# Swap by swap: a nanobody on a chagasin-domain protein

The surface in question is a mixed patch on a bacterial proteinase inhibitor I42 chagasin domain-containing protein. Strands supply arginines, an acidic residue and greasy side chains, while nearby loops add prolines, a phenylalanine and a lysine. Proteins of the chagasin family are known as inhibitors of cysteine proteases. The binder is a nanobody, which meets its target mainly through three loops, CDR1, CDR2 and CDR3.

Every pose and ranking here is computed from modelled structures; none is a laboratory measurement. A higher rank means stronger predicted binding, and whether any design really binds is unknown.

Target sequence: MDNATHHFEQSHFGTLHEVGLYDEVSIELLEYATAGFRWEITYESPEAVEVIDSEYVPPESDAAGAAGLRRFRLRLVREGHVRLALQMICPFRKDDPPAASGTIELQVRP
Starting binder: QVQLQESGGGLVQAGGSLRLSCAASGNISSIDAIGWYRQAPGKEREFVAGILYGVTIYADSVKGRFTISRDNAKNTVYLQMNSLKPEDTAVYYCAARVQIGAKEYWGQGTQVTVSS

Predicted complex (target, then binder):
């Protein structure tokens, strides 16, 4: 399989990208877990996306407010338009406004 | 699947203390957030205290009185409740969230009654 891996970060929020069927998507985001926040991803078409994993790499510093790195890894398993919605929320208070949010849009081609 | 079992509830006088326990079993390696909620009669369920990646988070109404802690060897989360008030009377629920899929798992609850 000669599938590609596409790398995204917060600077790619609000953008549209062409990708191939069965390609991987890696999304790397700063996460303020020390302040009680976690990135969550939701899918308009969850059947189009296979979630490979979600990894959190803590910051090397224990200073208050230091950010770690959140990596989502996904595989695209259905062609068409896929909208990834991302929110950094406190999981215990899901009704509170997110600390950050954005979208990444993908056009998945055969 | 994750199973959660609460224990340690009961009847206590105002100003007293209780310690609640929440034992987790099953596919526990996927849990990244675990904590306590409570529901008093006729009220909505509300957040009490939680742990996310080692960070403790408290509702304002319990700060300074309640302490959440975790024993990773026993896969158990504790809620130490001090200086209890009649307003703390509720069914207390342990809840856990997994990192992928945002699934939530809930225990069956344990009653805490604080008499004046």

Residues are numbered sequentially along each chain. The starting binder, the first baseline, has no dependable modelled pose. Each step is compared with the current baseline, which is replaced only when a design ranks higher.

1. What does D32R do in CDR1, turning an acidic side chain into a basic one? With no dependable pose, the contacts of the binder's Asp32 cannot be stated. The variant ranks lower, and the baseline stays. Arg32 has no trustworthy contacts either, so the model does not explain the drop, though a positive charge may suit an arginine-bearing patch poorly.

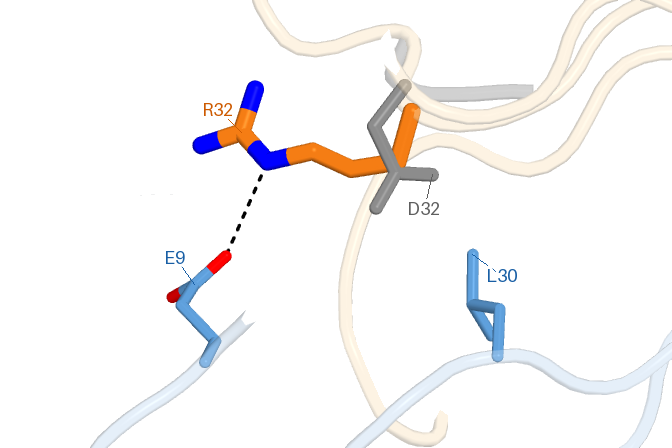
D32R in close-up, with the old side chain gray, the new one orange, and target residues Glu9 and Leu30 blue. In every panel, a dashed line is a polar contact in that particular model; the text follows the consensus of the predictions, so the two can differ.

2. Still in CDR1, what follows from S29F, a small polar residue exchanged for a large aromatic one? Ser29 also starts without a dependable pose. The swap comes out ahead in the prediction and becomes the baseline. Phe29 itself makes no steady contact with the target, so the contacts leave the gain unexplained; an indirect effect on the loop is possible.

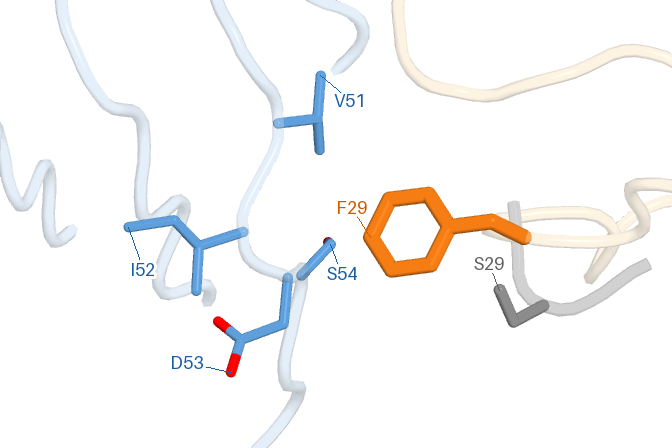
S29F in close-up, with target residues Val51, Ile52, Asp53 and Ser54.

3. Can CDR3 take a charge through V98D? In the baseline, the binder's Val98 lightly touches target Arg38 and Glu40. The prediction puts the two designs about level, so the baseline stays. Asp98 makes a hydrogen bond to Arg38 through its backbone, and binder Tyr53 now packs against Tyr56. In exchange, Arg97 loses its packing on Glu40, and Gln99 loses its hydrogen bonds to the backbones of Trp39 and Ile41. These gains and losses may roughly cancel.

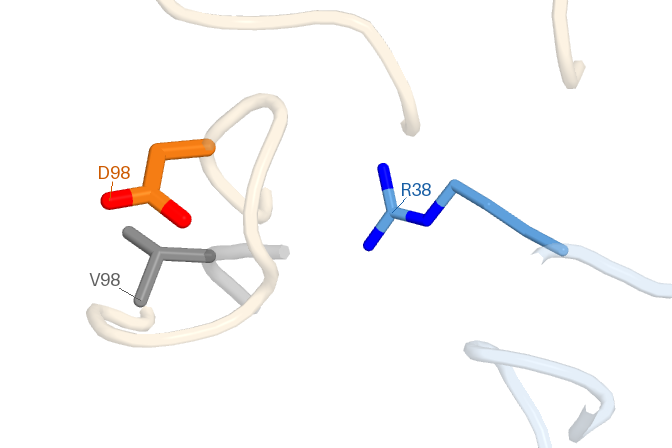
V98D in close-up, with target residue Arg38.

4. What does S30R bring to CDR1, where a short polar side chain becomes long and positive? Ser30 has no steady target contact. The variant ranks lower and is not carried forward. Yet Arg30 packs on Val51 and its side chain hydrogen-bonds to that residue's backbone. The added contacts do not explain the loss; a charge beside a greasy valine may be a poor trade.

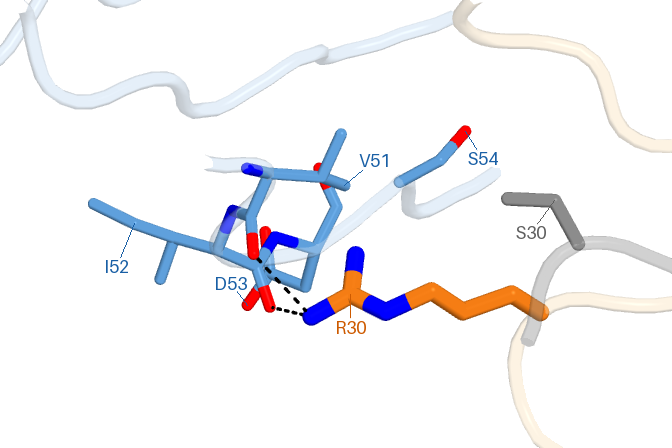
S30R in close-up, with target residues Val51, Ile52, Asp53 and Ser54.

5. How does CDR3 respond to G101D, which gives a bare glycine a charged side chain? Gly101 pairs with target Ile41, backbone to backbone. The swap comes out behind in the prediction, and the baseline holds. No dependable pose remains, so the fate of that pairing is unclear. A likely reason is that an acidic group is unwelcome next to isoleucine.

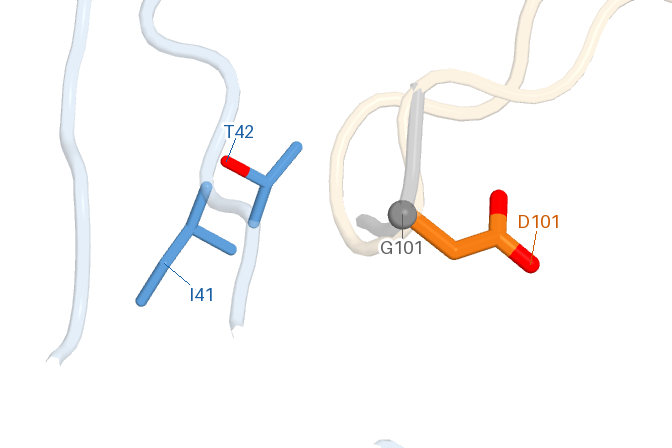
G101D in close-up, with target residues Ile41 and Thr42.

6. What if the same glycine gains a greasy ring instead, by G101F? The starting contact is again the backbone pairing with Ile41. This time the variant ranks far lower, leaving the baseline in place. The model offers no dependable pose for Phe101. Its bulk probably does not fit where glycine sat.

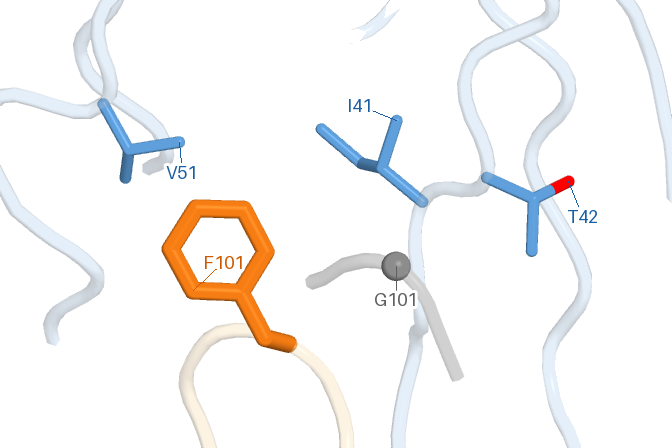
G101F in close-up, with target residues Ile41, Thr42 and Val51.

7. Does one carbon matter in I100V, a swap between two greasy CDR3 residues? Ile100 packs on the target's Ile41, Tyr43, Val51 and Phe72. Valine ranks lower, so isoleucine is kept. The variant has no dependable pose to compare, but the shorter side chain probably fills this greasy site less well.

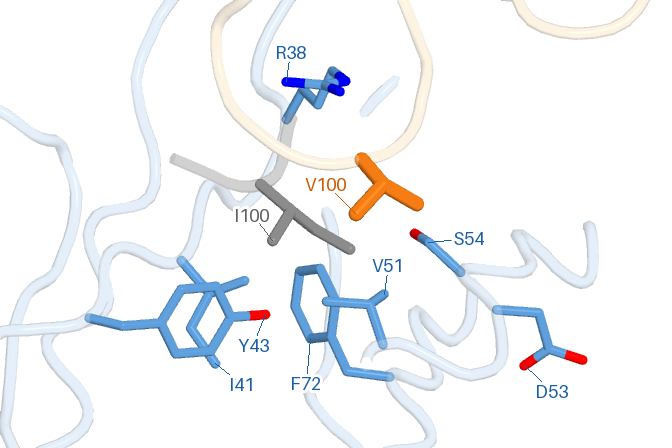
I100V in close-up, with target residues including Ile41, Tyr43, Val51 and Phe72.

8. What does V55Y change in CDR2, as a small greasy side chain becomes a large aromatic one with a hydroxyl? Val55 packs on target Thr34. The tyrosine design ranks higher and is the new baseline. Tyr55 packs on both Ala33 and Thr34, while binder Tyr53 gains packing on Tyr56. The larger side chain likely covers more of the loop.

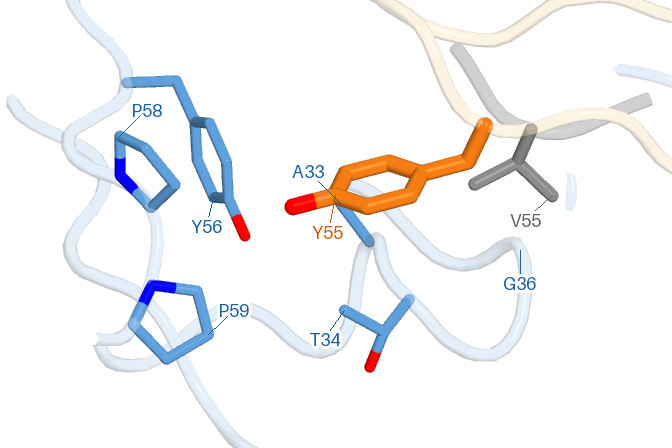
V55Y in close-up, with target residues including Ala33, Thr34, Tyr56 and Pro58.

9. Can CDR3 afford Q99S, which shortens a well-connected side chain? Gln99 packs on Arg38, Arg70 and Phe72, hydrogen-bonds to Ser54, Arg70 and the backbone of Trp39, and pairs with Ile41 backbone to backbone. Serine comes out ahead in the prediction and becomes the baseline. Ser99 keeps the Ile41 pairing, the Ser54 bond and the packing on Arg38 and Phe72. Elsewhere, Tyr37, Tyr53 and Ile57 each lose a contact, but Ile100 reaches Ser54 and binder Asp32 forms a salt bridge with Arg70. Perhaps the smaller residue leaves Arg70 free for that opposite charge.

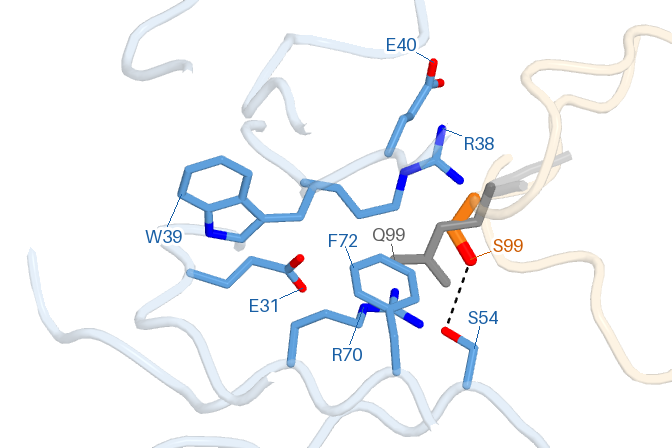
Q99S in close-up, with target residues including Arg38, Ser54, Arg70 and Phe72.

10. With Ser99 in place, what does G101I do? Gly101 still pairs with the backbone of Ile41. The variant ranks far lower and is set aside. Ile101 only grazes Ile41, Tyr43 and Val51, and the backbone pairing is gone. Ser99 loses its bond to Ser54 but packs on Glu40; Ile100 trades packing on Tyr43 for a backbone hydrogen bond to it and also packs on Asp53. Added bulk may have pushed the loop out of its pairing.

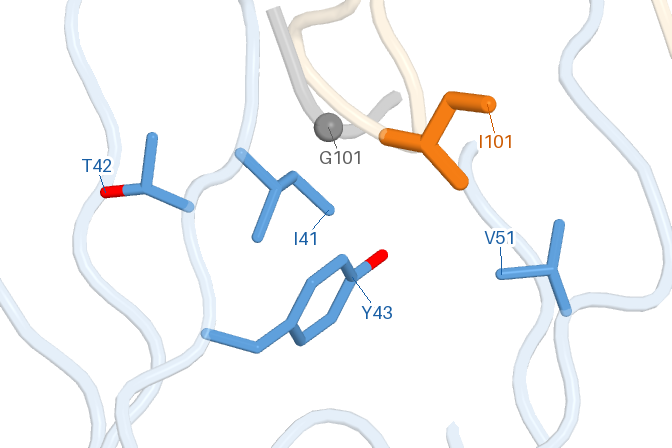
G101I in close-up, with target residues Ile41, Thr42, Tyr43 and Val51.

11. What happens when G50V and I51V in CDR2 are joined by R97E in CDR3? Gly50 and Ile51 lightly touch Phe92. Arg97 does more: it forms a salt bridge with Glu40, packs on Glu40, Pro91 and Lys94, and makes a backbone hydrogen bond to Arg38, despite lying near the like charges of Arg38 and Lys94. The trio ranks far lower, so the baseline is unchanged. No dependable pose survives. R97E would set acid against Glu40, a plausible cost, but the three effects cannot be separated.

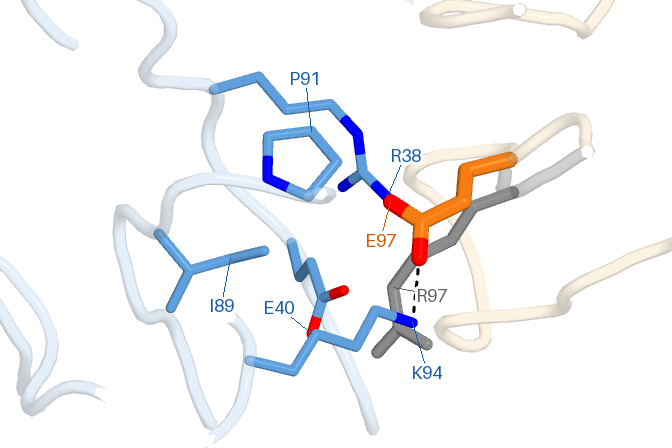
R97E in close-up, with target residues including Arg38, Glu40, Pro91 and Lys94.

12. Would a ring serve CDR2 better than a branched chain, as in L52F? Leu52 packs on Ala33, Gly36, Arg38 and Phe92. The phenylalanine design falls far behind in the prediction, and Leu52 stays. Phe52 keeps Ala33, Gly36 and Phe92 but exchanges Arg38 for Pro91. Ile100 gains packing on Leu74, whereas Tyr53 loses its hydrogen bond to Glu31 and its packing on Ala33. The larger ring may disturb its neighbors.

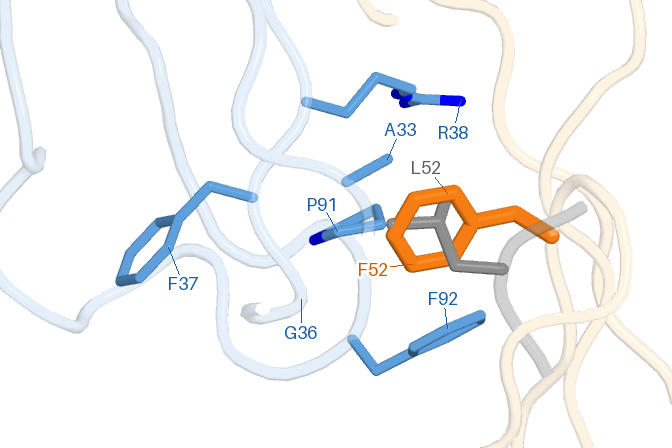
L52F in close-up, with target residues including Ala33, Gly36, Arg38 and Phe92.

13. What do three CDR2 swaps, Y53E, G54R and I57F, do together? Tyr53 hydrogen-bonds to Glu31 and Arg70 and packs on Ala33 and Tyr56; Gly54 has no steady contact; Ile57 packs on Phe92. The combination ranks higher and becomes the baseline. Glu53 keeps Tyr56 and forms a salt bridge with Arg70, Arg54 packs on Pro58, and Phe57 packs on Thr34, Ala35 and Gly36. Arg97 also no longer crowds Lys94. Opposite charges at Arg70 probably help, though no swap can be credited alone.

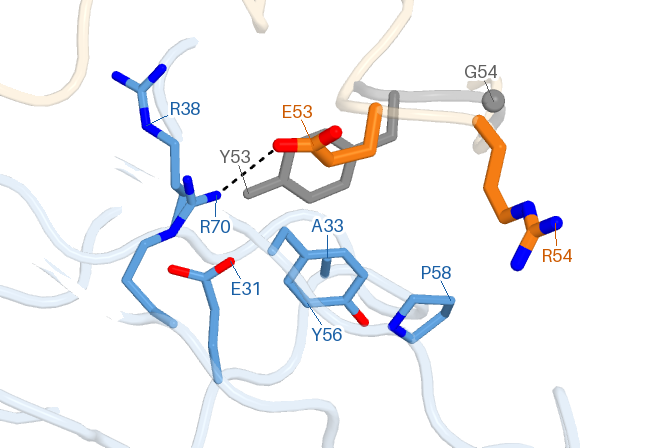
Y53E and G54R in close-up, with target residues including Glu31, Tyr56, Pro58 and Arg70.

14. How much room is there for G50A, the smallest side chain that can be added in CDR2? Gly50 just grazes Phe92. The variant ranks far lower, and glycine remains in the baseline. Ala50 packs on Phe92, Leu52 gains Phe37, and Phe57 gains Phe92. Against that, binder Ala33 loses Phe92 and Val98 loses its backbone hydrogen bond to Arg38. Even a methyl group may shift this tight spot, though the contacts do not account for so large a drop.

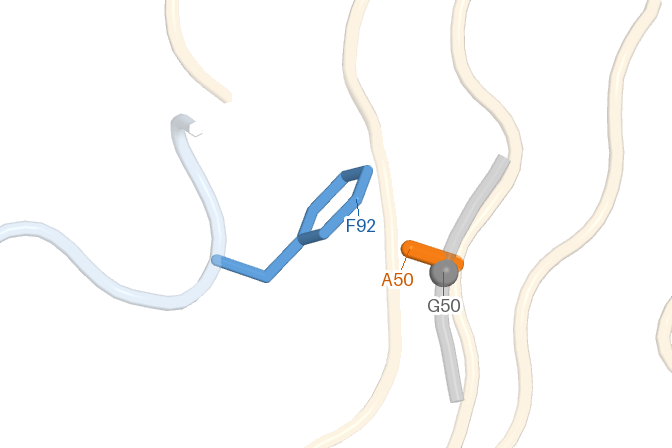
G50A in close-up, with target residue Phe92.

15. What becomes of the interface under L52R, R54G and S99D together? Leu52 packs on Ala33, Gly36, Arg38 and Phe92, and Arg54 on Pro58. Ser99 packs on Arg38 and Phe72, bonds to Ser54 and pairs with Ile41's backbone. The trio comes out far behind in the prediction and is dropped. It has no dependable pose. Arg52 would bring positive charge toward Arg38, a possible cost, but the shares of the three swaps are unknown.

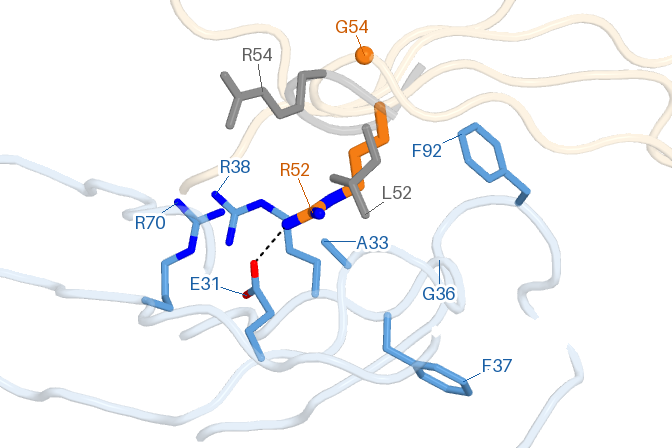
L52R and R54G in close-up, with target residues including Ala33, Gly36, Arg38 and Phe92.

16. Does G101I behave differently beside the new CDR2? Gly101 again pairs with Ile41 through the backbone. The swap ranks lower, and the baseline stays. Ile101 only brushes Ile41, Tyr43 and Val51. Arg54 gains a salt bridge with Asp62 and Phe57 packs on Phe92, but Asp32 loses its salt bridge with Arg70. Arg97 loses its backbone bond to Arg38 and its packing on Glu40, and sits near Lys94's like charge. The side chain again seems too bulky for the pairing.

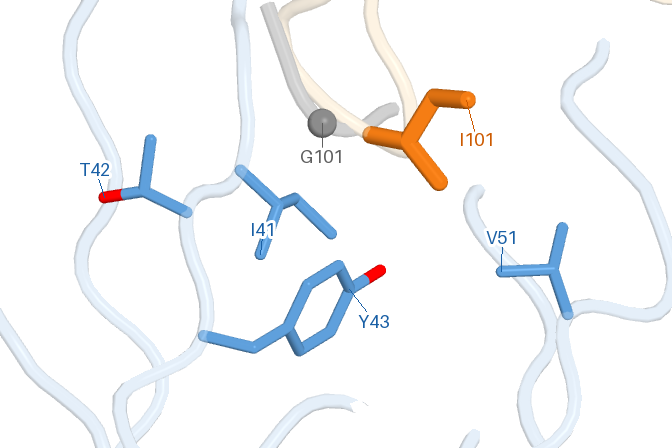
G101I in the later baseline, with target residues Ile41, Thr42, Tyr43 and Val51.

17. And V98D in this same setting? Val98 now makes a backbone hydrogen bond to Arg38. The two designs rank about the same, so valine is retained. Asp98 merely grazes Arg38 and Glu40, and Ile100 loses its packing on Ile41 and Tyr43. Those losses would suggest a drop, so the contacts do not explain the tie.

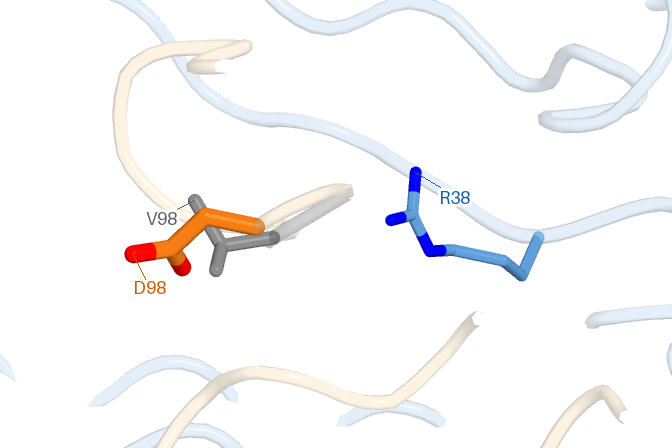
V98D in the later baseline, with target residue Arg38.

The overall best is the design from step 13, carrying S29F, Y53E, G54R, V55Y, I57F and Q99S. It ranks far higher than the starting binder, and its modelled interface is confident.

Best design: QVQLQESGGGLVQAGGSLRLSCAASGNIFSIDAIGWYRQAPGKEREFVAGILERYTFYADSVKGRFTISRDNAKNTVYLQMNSLKPEDTAVYYCAARVSIGAKEYWGQGTQVTVSS

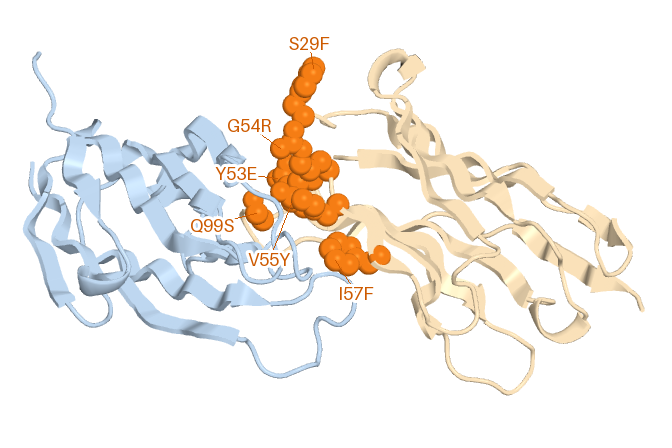
The whole final complex, with the target pale blue, the binder pale orange, and side chains that differ from the start shown as orange spheres.

What does this target want from a binder? The predictions favor a greasy center: Ile100 against Ile41, Tyr43, Val51 and Phe72, and Leu52 against Ala33, Gly36 and Phe92. Valine at 100 and phenylalanine at 52 both rank lower. Beside them, glycine is favored at 101, where Asp, Phe and Ile all fall behind, and at 50, where even alanine does.

Around that center, charge should be matched. Asp32 faces Arg38 and Arg70, Glu53 faces Arg70, Arg97 faces Glu40, and Glu104 faces Lys94. Of these, only position 32 has been tested alone, with arginine ranking lower. Small, polar Ser99 is favored over glutamine, and Tyr55 over valine. Position 98 accepts Val or Asp about equally.

Some lessons stay tentative. Phe29 helps without a visible contact, and the gains from Glu53, Arg54 and Phe57 came as a set. What the predictions advise against is bulk at 50 or 101, a trimmed side chain at 100, and arginine at 30 or 32.